The starting design is an antibody Fv against a cold-shock DNA-binding domain-containing protein from Pedobacter.

Target sequence: MRKGIVTHIDILLGKGFIEDENQQDISFPLNYTHHSIQTGSIVEFDIALGTDGLFATDVQSIASNEAVMTG

Starting design: VH: QVQLVQSGAEVKKPGSSVKVSCKASGYTFTFAAYNWVRQAPGQGLEYLGIILPLLDLINYNEKFKGRVTITADKSTSTAYMELSSLRSEDTAVYYCARIEIPEPGSDESKEVWGQGTMVTVSS VL: DVVMTQSPLSLPVTLGQPASISCRSSQSLVHRYGLNLLYWFQQRPGQSPRRLIYQASNRASGVPDRFSGSGSGTDFTLKISRVEAEDVGVYYCMQDLNNRQTFGQGTKLEIK

Modelled complex:
Amino acid sequence: MRKGIVTHIDILLGKGFIEDENQQDISFPLNYTHHSIQTGSIVEFDIALGTDGLFATDVQSIASNEAVMTG
Amino acid sequence: QVQLVQSGAEVKKPGSSVKVSCKASGYTFTFAAYNWVRQAPGQGLEYLGIILPLLDLINYNEKFKGRVTITADKSTSTAYMELSSLRSEDTAVYYCARIEIPEPGSDESKEVWGQGTMVTVSS
Amino acid sequence: DVVMTQSPLSLPVTLGQPASISCRSSQSLVHRYGLNLLYWFQQRPGQSPRRLIYQASNRASGVPDRFSGSGSGTDFTLKISRVEAEDVGVYYCMQDLNNRQTFGQGTKLEIK
């Protein structure tokens, strides 16, 4: 499990983006994401290889009540 | 065959509101975003807003903030756009489009457009 | 907001000839991961729009290979290598930075 912060969610792309502890960026698909995940969420995740490169899997909030996204 | 069906044409008076529906089928409702765009007669396309029902994420065009409300009903697989305080310049065809979220690890997505809903605002 | 400027706004073309439409944005459309958040749409007379090109250069499914997109940053081009009668319509570019879509004015392609 790796840790990071959700930095951006792009609705049209259908992806969120995480900056990990090494300041590296990785994307995750929104349609497999728990509804509490939003920009600013502190998350744990694994990495997998997809058709278009690496992506984050099993994205889970470490503290689901600590971050609230406003639209 | 039709995956997005919008509600029928409406004629409205200035100052009133209209609520356009967009019923989706043939794809998991929460695995897509629903985009709202309008086109006045003889004019170009204008973005209104987008909703991702899965995460309750909504974005509005700031031009319309305060007049546009976009919602989704997961139980009926229907997205809605409501425009209030109607003016004659709001006369347009209103489109919804479904943007299917890409499979994990892919950038490829698909989109489907509704047939459009004509809203006429006349005094 | 990001302003999208298309040229030309009217494009008469002889059947079988190439066509080119330019789209310029008021700011760079490169996402921090190198993606260009630029899209091309076609609207045939009396029809709903349809997406032709996503992320500047990728053809959407079912789009003929005579359509191609190119460009990066602020300058983008849609090309049709050989115009057919079915290509009549209006073409729009659209950007999607920060979930805030804006469209160009449209380019009306006609057969002369």
């Amino acid at each position: 499990m790796r840790k990071g912060i959700v930095t951006h969610i792009d609705i049209l792309l259908g992806k969120g983006f995480i900056e990990d502890e090494n300041q590296q960026d990785i994307s995750f698909p929104l349609n497999y994401t728990h509804h509490s995940i939003q920009t600013g969420s502190i998350v744990e995740f694994d990495i997998a290889l997809g058709t278009d490169g690496l992506f984050a899997t099993d994205v889970q909030s470490i503290a689901s009540n600590e971050a609230v996204m406003t639209g | 065959q039709v995956q997005l069906v919008q509600s029928g044409a409406e004629v409205k008076k200035p100052g009133s509101s209209v609520k356009v529906s967009c019923k989706a089928s043939g794809y998991t409702f929460t695995f897509a975003a629903y985009n709202w765009v309008r086109q006045a007669p003889g004019q170009g396309l204008e973005y209104l807003g987008i909703i991702l029902p899965l995460l309750d994420l909504i974005n509005y065009n700031e031009k319309f903030k305060g007049r546009v409300t976009i919602t989704a009903d997961k139980s009926t697989s229907t997205a809605y756009m409501e425009l209030s305080s109607l003016r004659s310049e709001d006369t347009a065809v209103y489109y919804c489009a479904r943007i299917e979220i890409p499979e994990p690890g892919s950038d490829e997505s698909k989109e489907v457009w509704g047939q459009g809903t004509m809203v006429t605002v006349s005094s | 907001d990001v302003v999208m400027t298309q040229s030309p706004l009217s494009l008469p073309v002889t059947l079988g000839q190439p066509a080119s439409i330019s789209c310029r944005s008021s700011q760079s459309l490169v996402h921090r991961y190198g993606l260009n958040l630029l899209y091309w749409f076609q609207q045939r007379p009396g029809q709903s729009p349809r997406r032709l090109i996503y992320q500047a250069s990728n053809r959407a499914s079912g789009v003929p290979d005579r359509f191609s997109g190119s460009g990066s940053g602020t300058d983008f081009t849609l090309k049709i290598s050989r115009v057919e009668a079915e290509d009549v319509g209006v073409y729009y570019c659209m950007q999607d930075l920060n979930n805030r879509q804006t469209f160009g004015q449209g380019t009306k392609l006609e057969i002369k």

All structures and binding outcomes here are computed and remain experimentally untested. Binder residues carry HC (heavy chain) or LC (light chain), numbered sequentially along each chain; unprefixed residues are the target's.

HC Ile50, HC Leu57, LC Leu37 and LC Tyr39 gather around the target's hydrophobic Ile9, Ile11, Leu12 and Leu13. Salt bridges join HC Asp107 to Lys15 and LC Arg32 to Asp25.

## HC I50F and L55Y

Would dropping HC I50F with HC L55Y mean missing a better binder? No, predicted binding declines. In CDR-H2, HC Tyr55 adds hydrogen bonds to Thr33 and the Leu30 backbone, but HC Phe50 reaches only Ile11, where isoleucine also met Leu12. Neither change can be blamed alone.

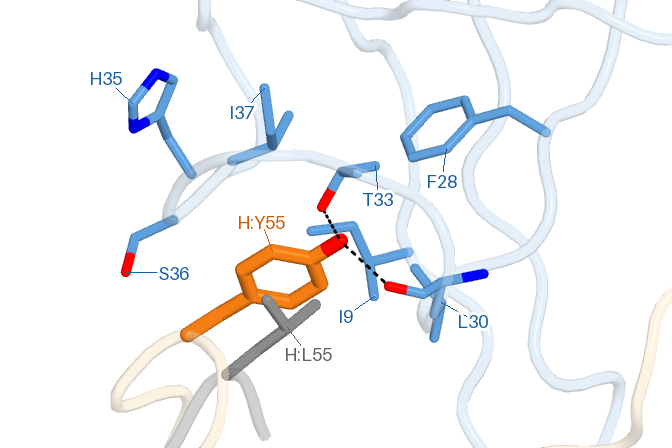
HC L55Y near target Leu30, Thr33 and His35, with the old side chain gray, the new orange and target residues blue. Throughout, dashed lines are the polar contacts of just the one model drawn; only those that persist from model to model count as bonds in the text.

## LC N99F

Is LC N99F likely to strengthen binding? No, it probably weakens it. LC Asn99 in CDR-L3 hydrogen-bonds to the backbone of Ile9 and Ile11. A phenylalanine side chain cannot do that, a plausible cause, though the variant's placement is too uncertain to tell.

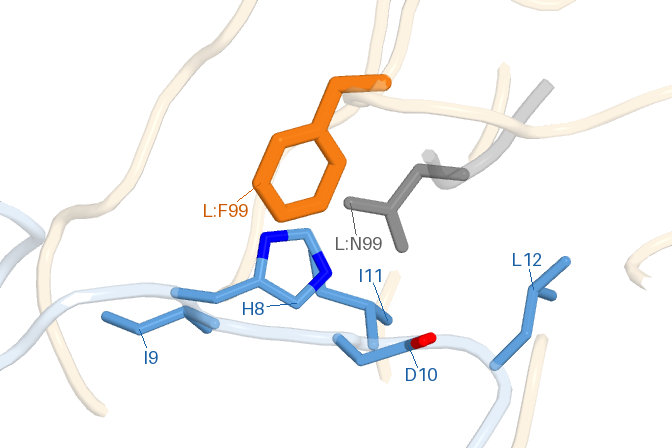
LC N99F near target Ile9 and Ile11.

## HC G105S

How does HC G105S affect binding strength? Predicted strength is about the same. CDR-H3 loses glycine's backbone hydrogen bonds with Thr51 and Asp52, and serine only grazes Thr51. New bonds from LC Tyr33 to the target backbone may compensate.

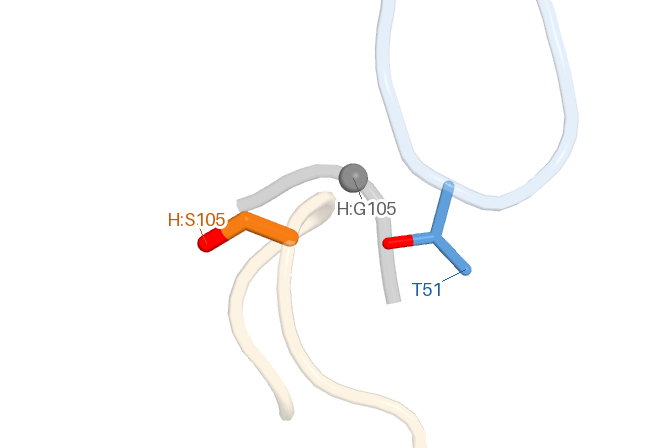
HC G105S near target Thr51, with the old binder overlaid on the new pose.

## LC N98G

What does LC N98G do to complex formation? It is predicted to have little effect. LC Asn98 only brushes His8 and glycine makes no lasting contact, so this CDR-L3 side chain seems to contribute little.

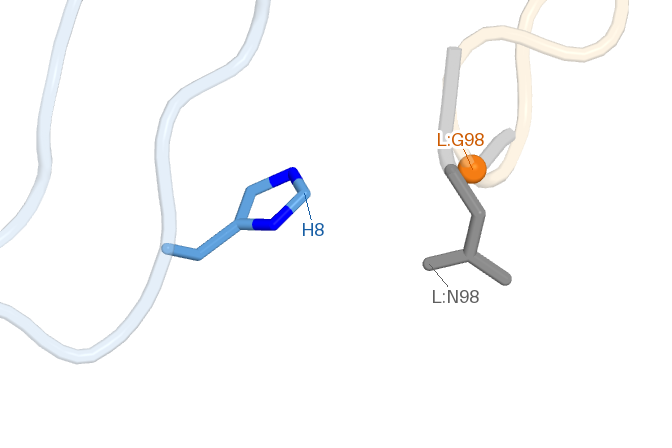
LC N98G near target His8.

## HC I50L

Does HC I50L give the target a stronger partner than the current lead? No, a weaker one is predicted. Leucine, like phenylalanine earlier, keeps Ile11 but loses Leu12. As leucine and isoleucine are similarly hydrophobic, shape probably matters here.

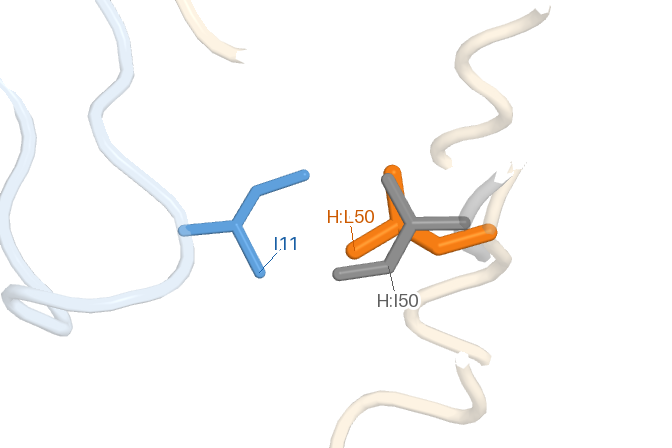
HC I50L near target Ile11, with the old binder overlaid on the new pose.

## LC R32K and Y33W

Would skipping LC R32K with LC Y33W forfeit a better binder? No, predicted binding is similar. In CDR-L1, the salt bridge moves from Asp25 to Glu19, while tryptophan lies against Phe17 and Asp25 as tyrosine did. Both changes conserve the local chemistry.

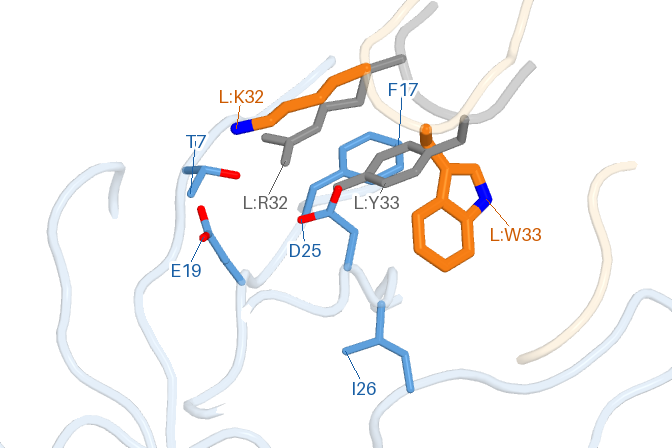
LC R32K and Y33W near target Phe17, Glu19 and Asp25.

## HC D107Y and LC D96W

Are HC D107Y and LC D96W together likely to strengthen binding? No, the prediction is neutral. HC Tyr107 trades the Lys15 salt bridge for packing and removes a negative charge near Asp52. LC Trp96 hydrogen-bonds to Asp10, where aspartate presented a like charge. Gains and losses may cancel.

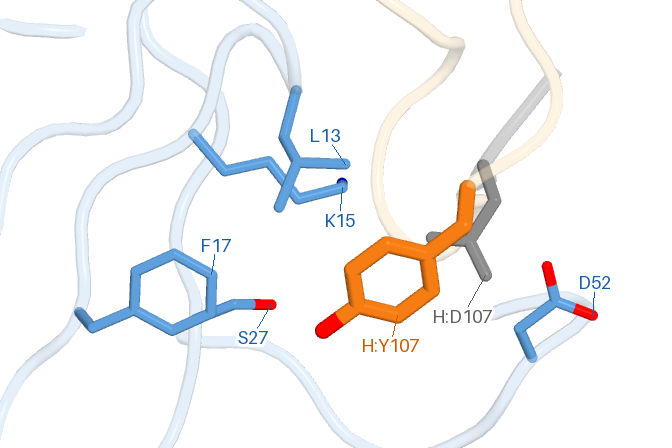
HC D107Y near target Lys15 and Asp52.

## HC F31Q and LC L35Y

What impact do HC F31Q and LC L35Y have on binding strength? Predicted strength increases, making this variant the current lead. In CDR-H1, glutamine hydrogen-bonds to the target's polar Asn31, where phenylalanine only packed. In CDR-L1, tyrosine covers Leu13, Lys15 and Phe17, whereas leucine scarcely reached Leu13. Either change or both could be responsible.

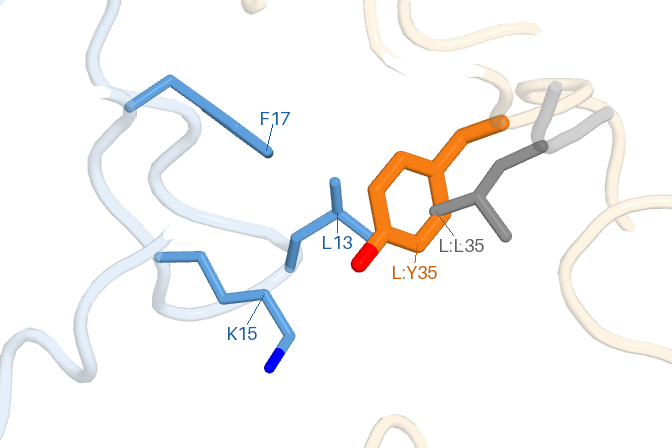
LC L35Y near target Leu13, Lys15 and Phe17.

## LC R32K

How should LC R32K alone affect complex formation? Little difference is predicted. Arginine in the current lead pairs with both Glu19 and Asp25, while lysine keeps only Glu19. One salt bridge to this acidic patch may suffice.

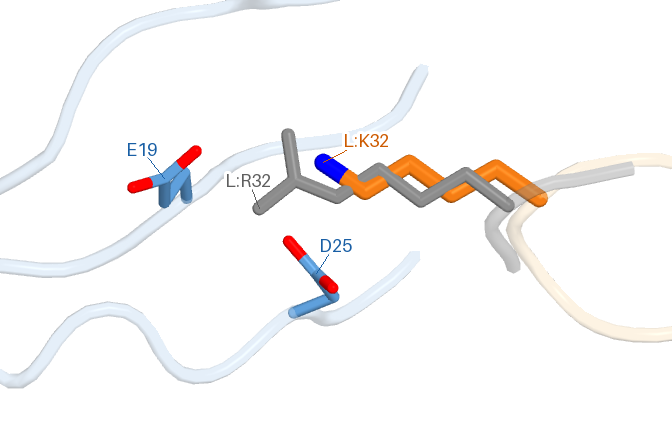
LC R32K near target Glu19 and Asp25.

## HC L54F and S106P

Do HC L54F and HC S106P make a stronger partner? No, an equivalent one is predicted. Packing at HC position 54 shifts from target Asn31 to Thr33. Proline loses serine's backbone hydrogen bond to Lys15, and neighbouring CDR-H3 bonds disappear, including the Lys15 salt bridge. The contacts do not explain why this is tolerated.

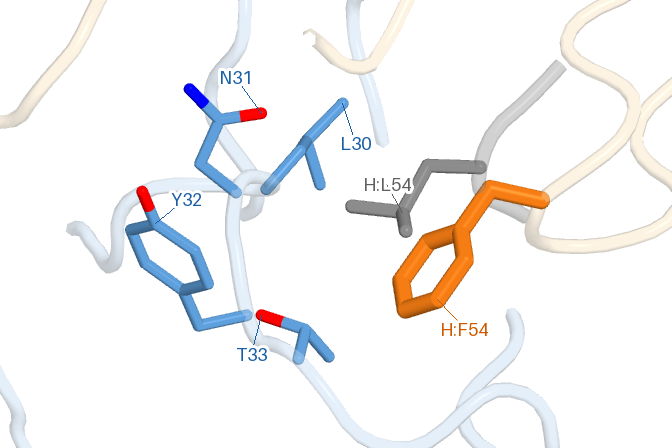
HC L54F near target Asn31 and Thr33.

## LC D96G

Would leaving out LC D96G mean missing a better binder? Yes, predicted binding improves, and the change joins the current lead. Aspartate in CDR-L3 rested against Leu12 but sat near the negatively charged Asp10. Glycine hardly meets Leu12, so relief of repulsion may outweigh the lost packing.

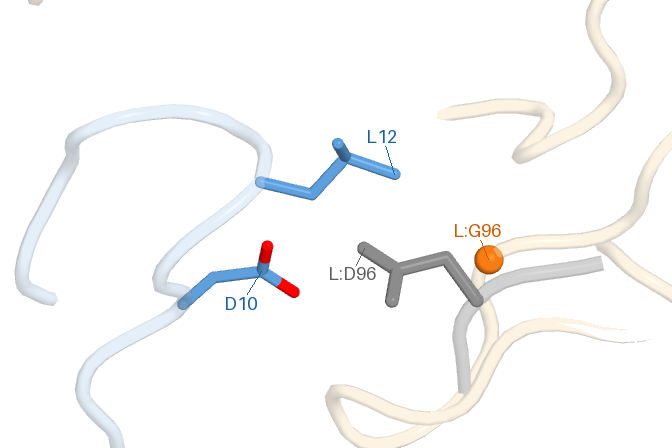
LC D96G near target Asp10 and Leu12.

## HC L54N and LC G96V

Is HC L54N with LC G96V likely to strengthen binding? No, weaker binding is predicted. Asparagine swaps leucine's Thr33 contact for a hydrogen bond to the Leu30 backbone, and valine restores packing against Leu12. Meanwhile, HC Pro102 loses Leu13 and Gly14. These mixed contacts single out neither change.

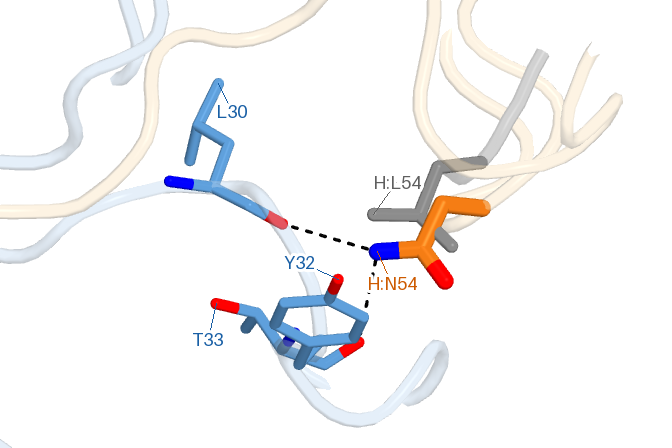
HC L54N near target Leu30 and Thr33.

## HC D107W

What is the impact of HC D107W on binding strength? Predicted strength holds about level. Tryptophan gives up the Lys15 salt bridge but spreads across Leu13, Lys15, Phe17 and Asp52. Broader packing and less repulsion from Asp52 may offset the loss.

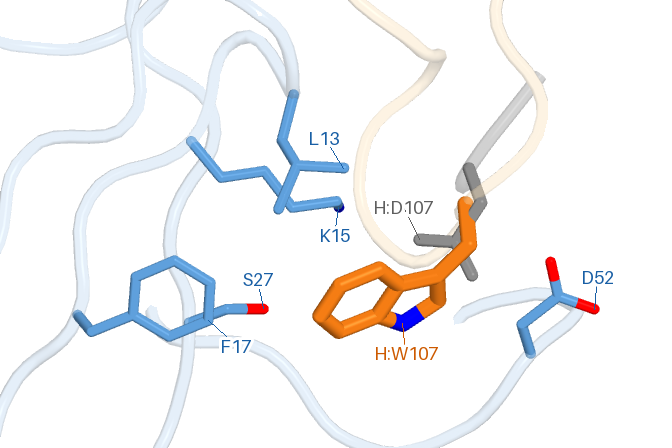
HC D107W near target Leu13, Lys15, Phe17 and Asp52.

## LC Y33H

What happens to complex formation with LC Y33H? It is predicted to be largely unaffected. Histidine loses tyrosine's Thr7 hydrogen bond and His8 contact, but stays against Phe17 and Asp25 and hydrogen-bonds to the latter. Several aromatic rings seem to suit this spot.

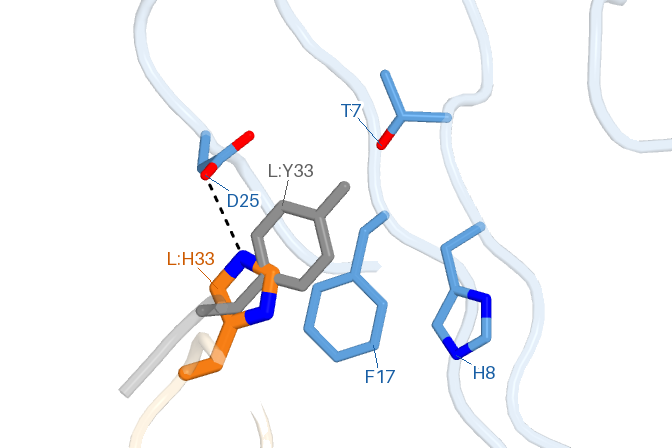
LC Y33H near target Thr7, Phe17 and Asp25.

## HC D107E

Does HC D107E offer a stronger partner than the current lead? No, a comparable one is expected. The longer acid preserves both the Lys15 salt bridge and the like charge near Asp52, probably leaving their balance intact.

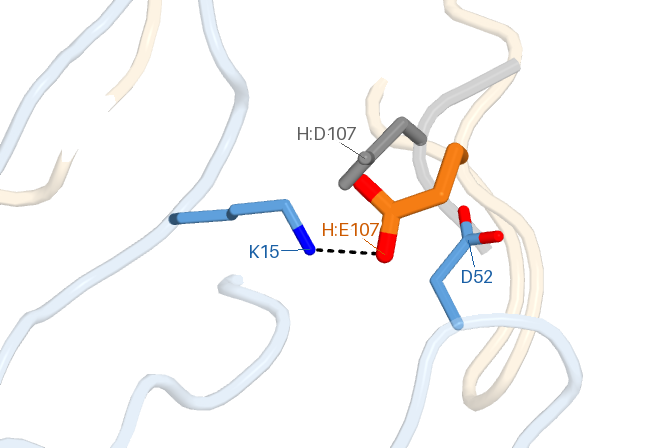
HC D107E near target Lys15 and Asp52.

## LC H31N

Would dropping LC H31N mean missing a better binder? Yes, it is predicted to bind better and is kept. Histidine in CDR-L1 lay against Phe17, while the smaller asparagine only skims Asp10 and Leu13. Some HC packing also disappears, so the contacts leave the gain unexplained.

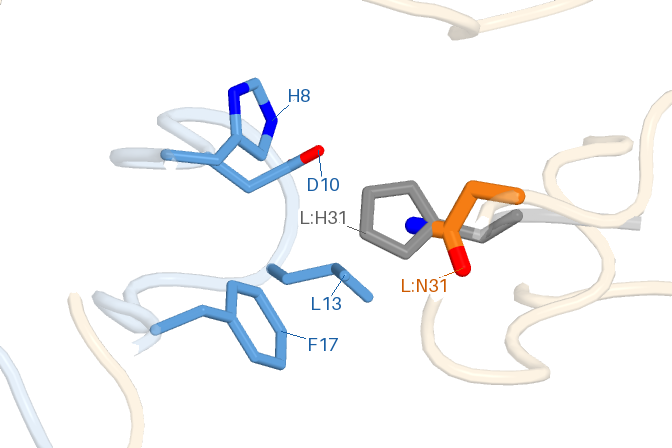
LC H31N near target Asp10, Leu13 and Phe17.

## The overall best design

The best design carries HC F31Q with LC H31N, L35Y and D96G. It is predicted to bind far better than the start, with a confidently modelled interface.

Final sequence: VH: QVQLVQSGAEVKKPGSSVKVSCKASGYTFTQAAYNWVRQAPGQGLEYLGIILPLLDLINYNEKFKGRVTITADKSTSTAYMELSSLRSEDTAVYYCARIEIPEPGSDESKEVWGQGTMVTVSS VL: DVVMTQSPLSLPVTLGQPASISCRSSQSLVNRYGYNLLYWFQQRPGQSPRRLIYQASNRASGVPDRFSGSGSGTDFTLKISRVEAEDVGVYYCMQGLNNRQTFGQGTKLEIK

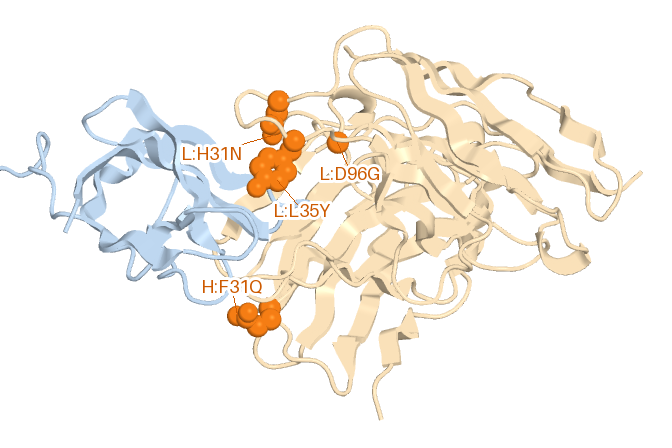
The final complex, with the target pale blue, the binder pale orange and side chains that differ from the start as orange spheres.

The predictions favor hydrophobic cover for the target's Ile9 and Ile11 to Leu13, supplied by HC Ile50, HC Leu57, LC Leu37 and LC Tyr39, with LC Asn99 bonding to the backbone. They also favor glycine at LC 96, asparagine at LC 31 and, as a pair, polar HC Gln31 and aromatic LC Tyr35.

There is latitude elsewhere: either arginine or lysine at LC 32 serves the acidic patch, several rings at LC 33 fit against Phe17, and HC 107 accepts acidic or aromatic side chains beside Lys15. The predictions argue against leucine at HC 50, phenylalanine at LC 99, and the combinations HC I50F with HC L55Y and HC L54N with LC G96V.